The target is a single-stranded DNA-binding protein from the Terrabacteria group.

Target sequence: MMNEVVLVGRLTKDPEVVTTENNKKRALITLAVPRKFKNVDGIYETDFIRIVLWNVIALNTKEYCKSGDLLGVKGRIQINSYKDSEENTHYSTDIIAEKITFLTSKKANDVQETIEEEE

Starting antibody Fv, with heavy (H:) and light (L:) chains each numbered sequentially: VH: QVQLQESGPGLVKPSETLSLTCSISGVSVNDALWSWIRQSPGKGLEWIGYIFDEVVTEYNPSLKSRLTISVDTSKNQFSLKITSVTAADTAVYYCASGRIVKGKLEDYWGQGTPVTVSS VL: EIVLTQSPATLSVSPGGRASLSCRASQSVSSYLSWYQQKPGQAPRLVIYGASSLATDISPRFSGSRSGTDFNLTISRMQSGDFAVYFCQQDLLLPWTFGQGTKLEIK

Folding the sequences together gives this model.
């Protein structure tokens, strides 16, 4: 059986790492991934894909990546469920990163130059 | 130690298919983003496309309809095919990649293989 | 696509001197601009990435800078191995593109 996701896209913001109650490190990142096809208006839309990073993957991504950097992500889809107070089941879909390849890097120097761009 | 080497026929007839292979050692073909780049007197350096993890490809729009980049994991190789070639496809072809090693970007290039399209 | 225009086309510098090469992007590429060195018969070699970061095993005599869409490569205390063709490349937007090159030759 296979459950695999492979993405190449650009970080939308600097990674932030939090420590959970169980002393695990977690980061939530979002990759901008342009679609390879045009919509009805002739425009290439972009998917903003949320990815969950755990532990050493979260820490390394924070250390090596800044907003705008190009990343390769290999991961898996994880489905979580919960019941609300009315016993209705709700599902969420997460992409859990298993490996990140750092394809470009702008590190700490990008803060000054990124401000110039967002003008 | 990462090494790349291009191989393939140096002479291709017009309208036929140019087919090149890049052999990789020192790293898995699935652990980096691999590019084809060509260089000619008329167009200089031109990025052809890349592949990441066998499945994520991006192609230069100028070549997209004639272009295939693929991976052979069992041989640790990736390949380039360009169909319907013309004299404009005469160039030196390079495979290339890069990795972050100890916080710095380290690039890898093959030696280049000349391809001539001639009757 | 993003056009990178390099100047001058050829630059003559005496050994031990200082070279300054220019690359102008047709639109913003942020800091996603690299500089490559290419000697005759060889593949390009990365010298600067991210506008100003030194690549692995590159002498700090090489430095890069950015002002808006203008980028510069500076080589101080020129050595015989520094005389080559230099290309800038942007990797912000596909297709990734290269400048046309600046030939750096002995005066």
């Amino acid at each position: 059986m296979m459950n695999e996701v492979v993405l190449v896209g650009r970080l939308t913001k600097d990674p932030e790492v939090v420590t959970t109650e169980n002393n695990k490190k977690r980061a939530l990142i979002t990759l901008a991934v342009p679609r390879k096809f045009k919509n009805v208006d002739g425009i290439y839309e972009t998917d903003f894909i949320r990815i969950v990073l755990w532990n050493v993957i979260a820490l390394n991504t924070k250390e090596y990546c800044k907003s705008g950097d190009l990343l390769g992500v290999k991961g898996r889809i994880q489905i979580n469920s919960y019941k609300d107070s009315e016993e209705n089941t709700h599902y969420s879909t997460d992409i859990i990163a298993e490996k990140i390849t750092f394809l470009t890097s702008k590190k700490a120097n990008d803060v000054q130059e990124t401000i110039e761009e967002e003008e | 130690q990462v090494q790349l080497q291009e191989s393939g026929p140096g002479l291709v007839k017009p309208s036929e298919t140019l087919s090149l292979t890049c052999s990789i050692s020192g790293v898995s073909v699935n652990d980096a983003l691999w590019s084809w780049i060509r260089q000619s007197p008329g167009k200089g350096l031109e990025w052809i496309g890349y592949i990441f993890d066998e499945v994520v490809t991006e192609y230069n729009p100028s070549l997209k309809s004639r272009l295939t980049i693929s991976v052979d994991t069992s041989k640790n190789q990736f390949s380039l095919k360009i169909t319907s070639v013309t004299a404009a496809d005469t160039a030196v072809y390079y495979c290339a990649s890069g990795r972050i090693v100890k916080g710095k970007l380290e690039d890898y290039w093959g030696q280049g293989t000349p391809v001539t399209v001639s009757s | 696509e993003i056009v990178l225009t390099q100047s001058p086309a050829t630059l003559s510098v005496s050994p031990g001197g200082r070279a300054s090469l220019s690359c102008r992007a047709s639109q913003s590429v942020s800091s996603y601009l690299s500089w490559y060195q290419q000697k005759p018969g060889q593949a390009p070699r990365l010298v600067i990435y991210g506008a100003s970061s030194l690549a692995t095993d590159i002498s700090p005599r090489f430095s890069g800078s950015r002002s808006g869409t203008d980028f510069n490569l500076t080589i101080s205390r020129m050595q015989s191995g520094d005389f080559a063709v230099y290309f800038c490349q942007q990797d912000l937007l596909l297709p990734w593109t290269f400048g046309q090159g600046t030939k750096l030759e002995i005066k």

All structures and outcomes described here are computational predictions, not experimental measurements.

The first step mutates H:Asp53 to Glu and L:Leu54 to Phe. H:Asp53, in CDR-H2, rests against target Val6 and forms a salt bridge with target Lys74, close to the like-charged target Glu4. L:Leu54, in CDR-L2, has no lasting contact. The pair is superior by the score and becomes the template for further mutations. The antibody repositions, H:Glu53 pairs with target Lys99, and H:Asn30 gains a backbone hydrogen bond to that lysine, while L:Phe54 stays clear of the target. The longer acid may reach Lys99 more easily, but neither mutation can be credited alone.

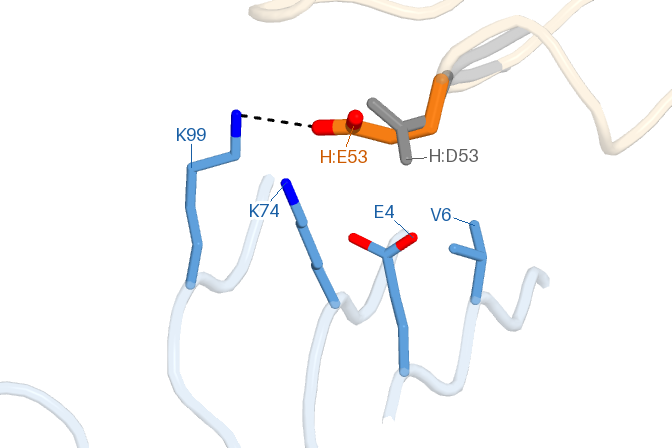
H:Asp53 to Glu is shown with target Glu4, Val6, Lys74 and Lys99, with the old side chain gray, the new one orange and target residues blue. Dashes in these pictures mark polar contacts in a single prediction; only those that persist from model to model count as bonds in the text.

Step two changes H:Asp31 to His in CDR-H1, where the aspartate forms a salt bridge with target Lys99. The calculation shows no real preference, and the template stands. Histidine only grazes Lys99 and nearby Thr101. The lost bridge may be dispensable because H:Glu53 also pairs with this lysine.

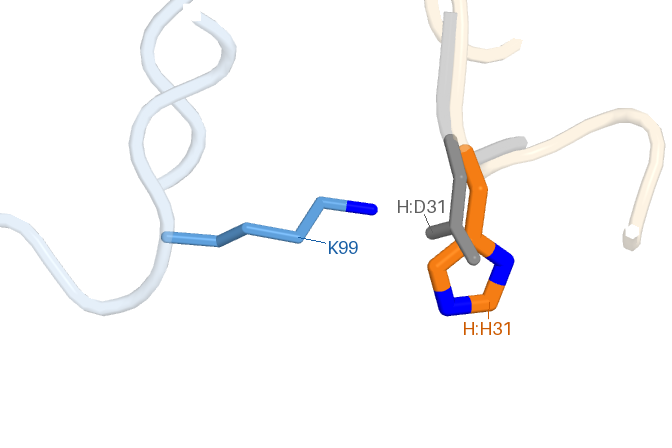
H:Asp31 to His is shown with target Lys99.

The neighboring mutation, H:Asn30 to Ser, alters a residue with a backbone hydrogen bond to target Lys99. The score is essentially unchanged, so asparagine stays. Serine keeps the bond, as is reasonable for an interaction made through the main chain.

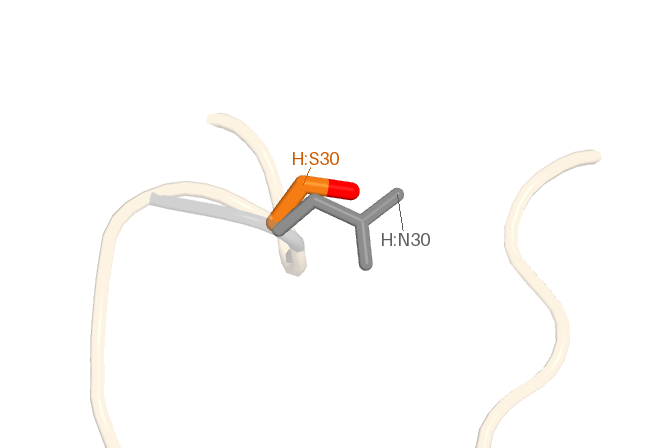
H:Asn30 to Ser is shown with the old binder laid onto the new pose and no target residue near enough to draw.

In CDR-L3, the next step takes L:Leu92 to Asp. The leucine lies against target Arg10 and makes a backbone hydrogen bond to it. The variant is level with the template and is not adopted. The antibody shifts and the bond survives, but the side-chain packing goes and no salt bridge replaces it. An acid placed near an arginine does not necessarily pair with it.

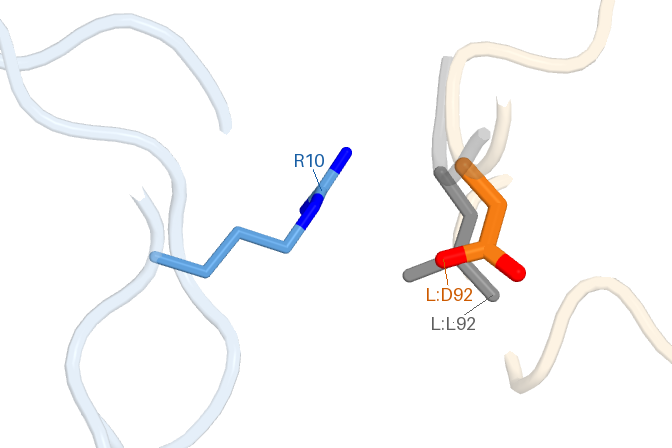
L:Leu92 to Asp is shown with target Arg10.

Step five combines H:Asp31 to Glu with H:Tyr50 to Glu. The aspartate pairs with target Lys99, and the CDR-H2 tyrosine brushes target Val8. This combination is strongly disfavored by the calculation and is dropped. No reliable binding arrangement is predicted, so contacts cannot explain the loss. Placing a charge beside nonpolar Val8 could be costly, although either mutation may be responsible.

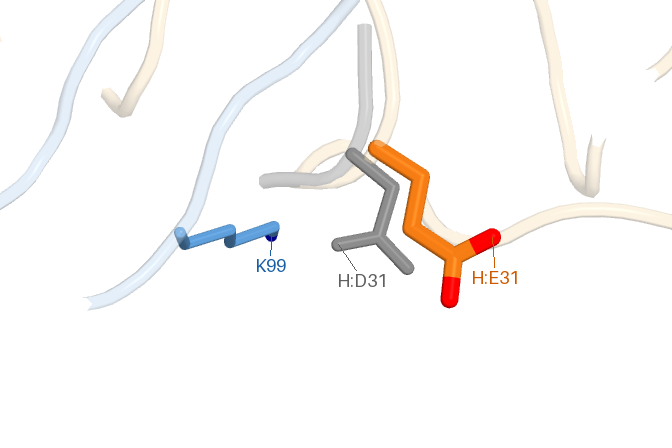
H:Asp31 to Glu is shown with target Lys99.

Next comes L:Asp91 to Met, at a CDR-L3 position with a backbone hydrogen bond to target Arg10. Methionine is favored by the calculation and enters the template. It preserves the bond and adds packing against target Thr104, although L:Leu92 no longer leans on Arg10. A flexible nonpolar side chain probably suits this space better than a carboxylate that formed no salt bridge.

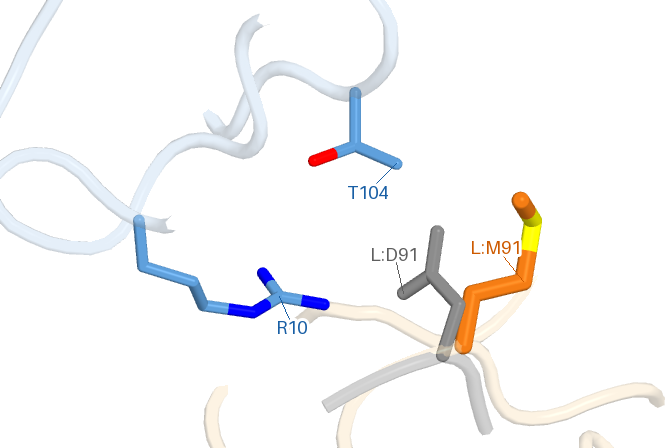
L:Asp91 to Met is shown with target Arg10 and Thr104.

Step seven mutates L:Ser30 to Asp in CDR-L1, where the serine makes only glancing contact with target Lys106. The result is superior by the score and is carried forward. Aspartate forms a salt bridge with this loop lysine, and supplying a partner for its positive charge is the likely source of the gain.

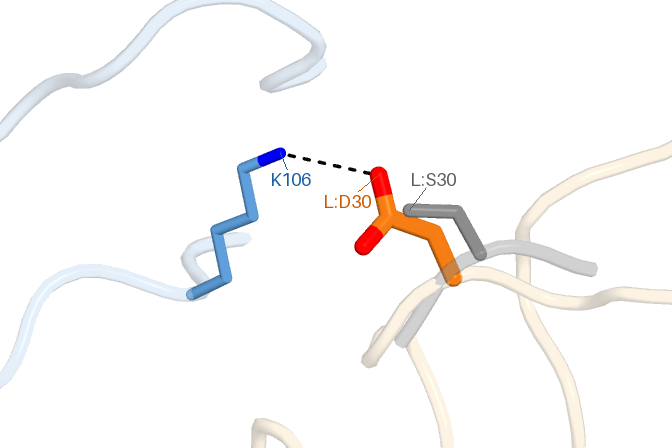
L:Ser30 to Asp is shown with target Lys106.

Two positions along, the mutation is L:Tyr32 to Ser. The tyrosine hydrogen-bonds to the backbone of target Gly68 and Asp69, makes a further bond to Asp69, and lies against both residues and the Thr104 to Lys106 loop. By the score, serine is far inferior, and tyrosine is retained. Serine merely skims target Arg10. The antibody moves, separating H:Ile100 from target Tyr64 and L:Met91 from target Thr104. The ring apparently fills this space while holding its hydroxyl where a short side chain cannot reach.

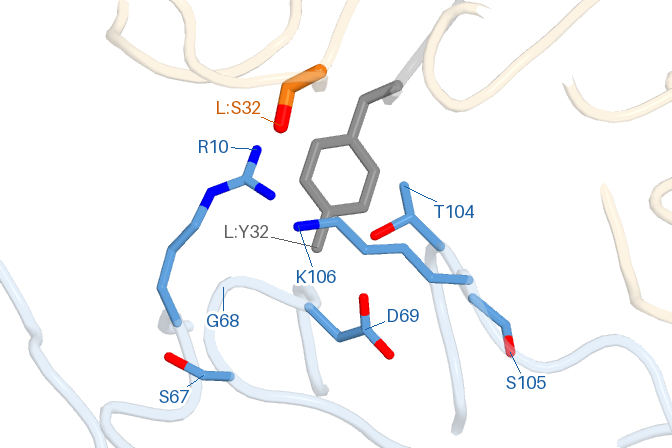
L:Tyr32 to Ser is shown with target Arg10, Ser67 to Asp69, and Thr104 to Lys106.

Step nine pairs H:Arg99 to Gln, in CDR-H3, with L:Ala55 to Gly, in CDR-L2. Neither original residue touches the target consistently. The calculation favors the pair, and both join the template. H:Gln99 settles against target Thr101, while H:Ile100 gains a main-chain hydrogen bond with target Phe102 and contact with target Ser105. L:Gly55 makes no lasting contact. Removing a positive charge near a lysine-rich surface may let CDR-H3 sit closer, though an indirect contribution from the glycine remains possible.

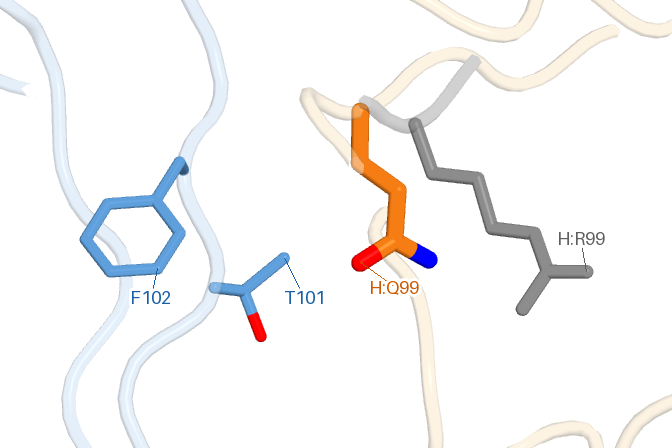
H:Arg99 to Gln is shown with target Thr101 and Phe102.

The following step changes H:Phe52 to Val and H:Glu53 to Phe. The existing ring covers target Val6, Val8, Gly72 and Thr101 on the strands, while the glutamate touches Val6 and Lys74 and pairs with Lys99. The variant is inferior by the score and is set aside. H:Val52 has only faint contact with target Val8 and Leu103. H:Phe53 spreads over target Val6, Gly72 to Lys74, and Lys99, but the salt bridge is gone. H:Val55 and H:Val56 lose Val6, and H:Gln99 loses Thr101. The relocated ring seems not to repay these losses.

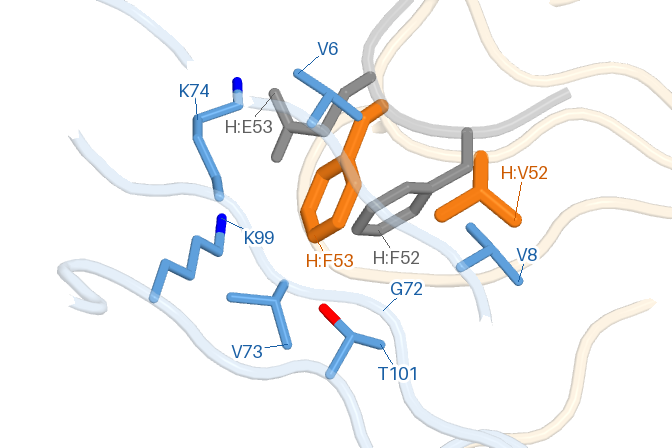
H:Phe52 to Val and H:Glu53 to Phe are shown with target Val6, Val8, Gly72 to Lys74, Lys99 and Thr101.

Step eleven takes H:Glu53 to Val and H:Lys104 to Ser. The glutamate is again the partner of target Lys99, and the CDR-H3 lysine rests against target Gln112. The calculation disfavors this pair heavily, leaving the template as it is. The complex cannot be modelled with confidence. Loss of the acid between two target lysines is a plausible cause, but it cannot be separated from the change at H:104.

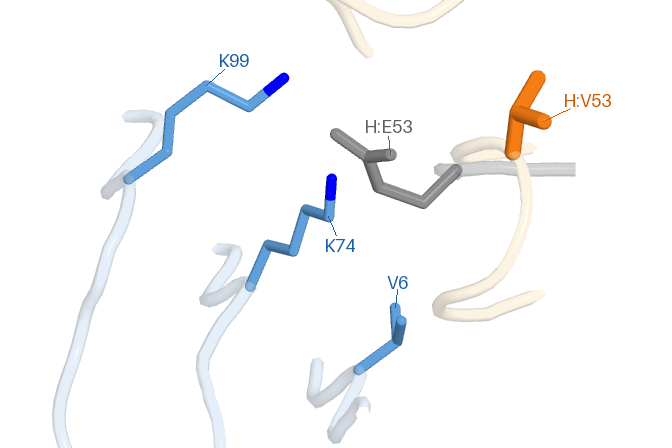
H:Glu53 to Val is shown with target Val6, Lys74 and Lys99, with the variant laid onto the earlier design's pose.

Another step returns H:Glu53 to Asp and mutates L:Leu92 to Gly. These residues provide a salt bridge to target Lys99 and a backbone hydrogen bond to target Arg10, respectively. The score hardly moves, and neither mutation is kept. H:Asp53 pairs with target Lys74, H:Asn30 loses its bond to Lys99, and L:Gly92 maintains the bond to Arg10. Either acid seems workable at H:53 in this setting, which cautions against attributing the first step's gain to glutamate alone.

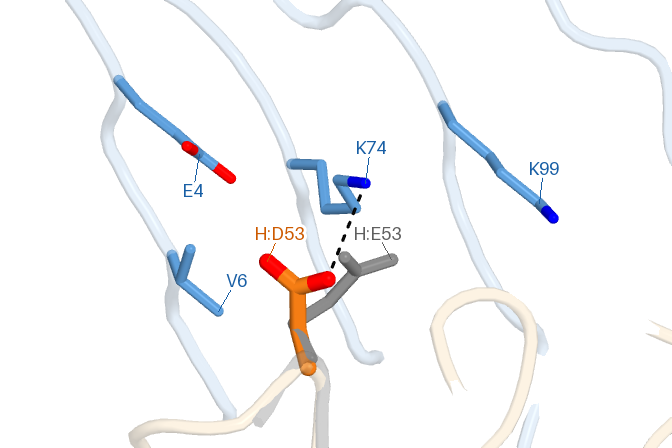
H:Glu53 to Asp is shown with target Glu4, Val6, Lys74 and Lys99.

Step thirteen tests L:Phe54 to Trp. In the current template, the phenylalanine has a backbone hydrogen bond to target Asn109. Tryptophan is neither favored nor disfavored by the calculation, so phenylalanine remains. The larger residue has no persistent contact, suggesting that the lost bond contributes little.

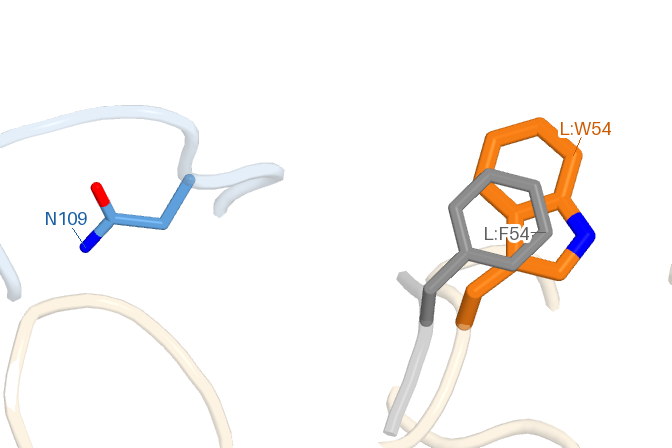
L:Phe54 to Trp is shown with target Asn109.

H:Asn30 to Ser now returns together with H:Phe52 to Leu. The asparagine makes its backbone bond to target Lys99, and the ring lies across target Val6, Val8, Gly72 and Thr101. The pair proves inferior by the score and is discarded. Serine keeps the bond, but leucine makes only light contact with target Val8, Gly72, Thr101 and Leu103. Because the serine was neutral alone on an earlier template, leucine is the likelier cause. Like valine, it seems a poor substitute for a flat ring over the surface that Gly72 leaves open.

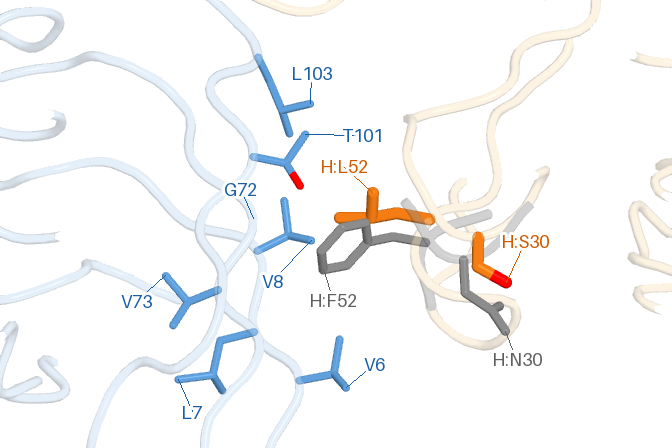
H:Phe52 to Leu and H:Asn30 to Ser are shown with target Val6 to Val8, Gly72, Val73, Thr101 and Leu103.

Step fifteen mutates H:Tyr50 to Gly and the framework residue L:Tyr49 to Arg. The heavy-chain tyrosine lightly touches target Val8, and the light-chain one grazes target Ser105 and Asn109. The variant is markedly inferior by the score, so both tyrosines stay. L:Arg49 hydrogen-bonds to the Ser105 backbone, but H:Gly50 is out of contact and the antibody is displaced. L:Tyr32 loses target Thr104, and L:Phe54 loses its bond to Asn109. The tyrosines may support the binding loops, or arginine may be unwelcome near the target's loop lysines.

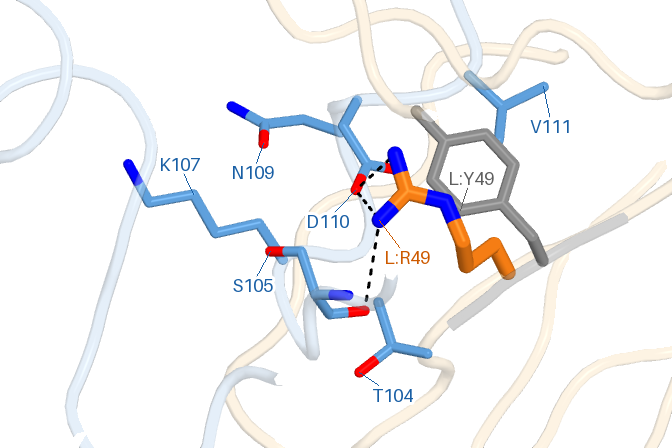
L:Tyr49 to Arg is shown with target Thr104, Ser105, Lys107 and Asn109 to Val111.

In CDR-H3, the next mutation is H:Ile100 to Tyr. Isoleucine contacts target Phe102 and Ser105 and shares a main-chain hydrogen bond with Phe102. Tyrosine is disfavored by the calculation and is not retained. It touches both residues and bonds to the Ser105 backbone, but the Phe102 bond disappears, as do the contacts of H:Gln99 with target Thr101 and L:Phe54 with target Asn109. The bulkier ring probably pushes the loop out of alignment with the target strand.

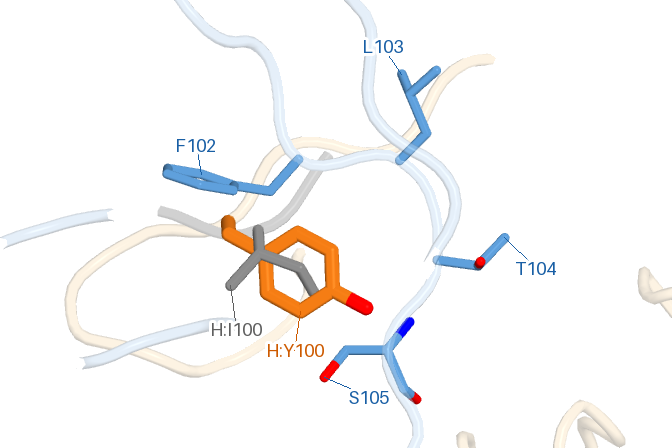
H:Ile100 to Tyr is shown with target Phe102 to Ser105.

Step seventeen changes H:Gly98 to Val, at a CDR-H3 position in marginal contact with target Leu103. The calculation favors valine, which joins the template. Its contact with Leu103 is still marginal. Elsewhere, H:Phe52 gains target Val73, and L:Tyr49 settles against target Ser105 as H:Ile100 leaves it. Direct contacts do not readily explain the gain, but valine may stiffen the loop.

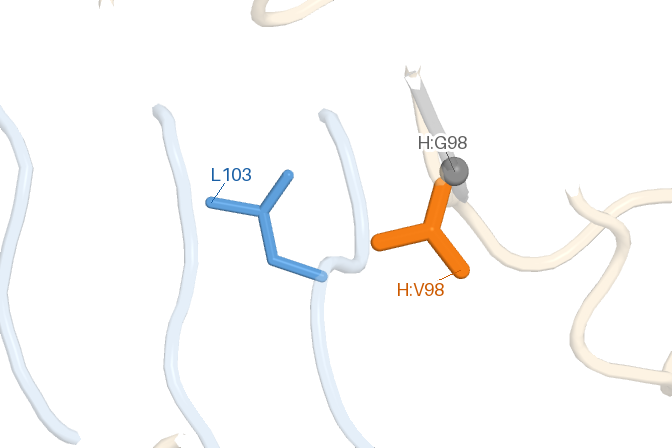
H:Gly98 to Val is shown with target Leu103.

This template is the best design overall, far superior to the start by the score and with a confidently predicted interface. It carries H:Asp53 to Glu, H:Gly98 to Val, H:Arg99 to Gln, L:Ser30 to Asp, L:Leu54 to Phe, L:Ala55 to Gly and L:Asp91 to Met.

Final sequence: VH: QVQLQESGPGLVKPSETLSLTCSISGVSVNDALWSWIRQSPGKGLEWIGYIFEEVVTEYNPSLKSRLTISVDTSKNQFSLKITSVTAADTAVYYCASVQIVKGKLEDYWGQGTPVTVSS VL: EIVLTQSPATLSVSPGGRASLSCRASQSVDSYLSWYQQKPGQAPRLVIYGASSFGTDISPRFSGSRSGTDFNLTISRMQSGDFAVYFCQQMLLLPWTFGQGTKLEIK

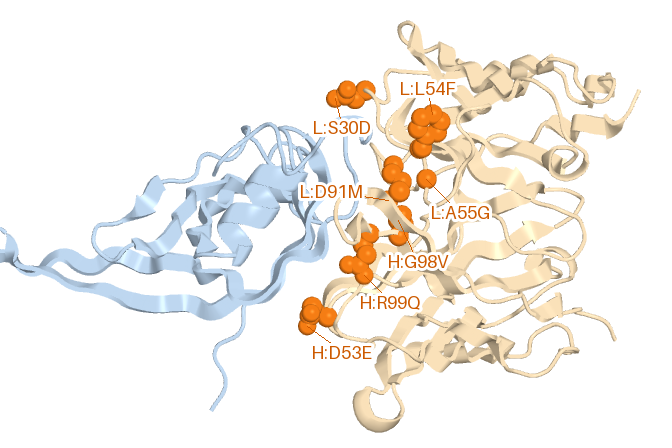
The final complex is shown with the target pale blue, the binder pale orange and the side chains that differ from the start as orange spheres.

Against this target, the predictions favor two aromatic anchors. H:Phe52 covers the target strands around Val6, Val8 and Gly72, flanked by the nonpolar H:Leu33, H:Val55 and H:Val56. L:Tyr32 combines packing against the target's Thr104 to Lys106 loop with hydrogen bonds to Gly68 and Asp69. Elsewhere, the calculation prefers nonaromatic hydrophobic side chains: methionine at L:91 against target Thr104, valine at H:98, and isoleucine at H:100, where the main chain bonds to target Phe102. Neutral glutamine at H:99 accompanies that bond.

Acids are favored where they actually reach a target lysine, as at L:30 with Lys106 and at H:53 with Lys99 or Lys74. H:30 and L:92, which bond through the backbone, tolerate the side chains tried, and H:31 and L:54 also allow some variation. The predictions argue against shrinking either aromatic anchor or putting a bulky ring at H:100. They also discourage removing the acid at H:53 or replacing H:Tyr50 and L:Tyr49, although those changes were examined only in combinations.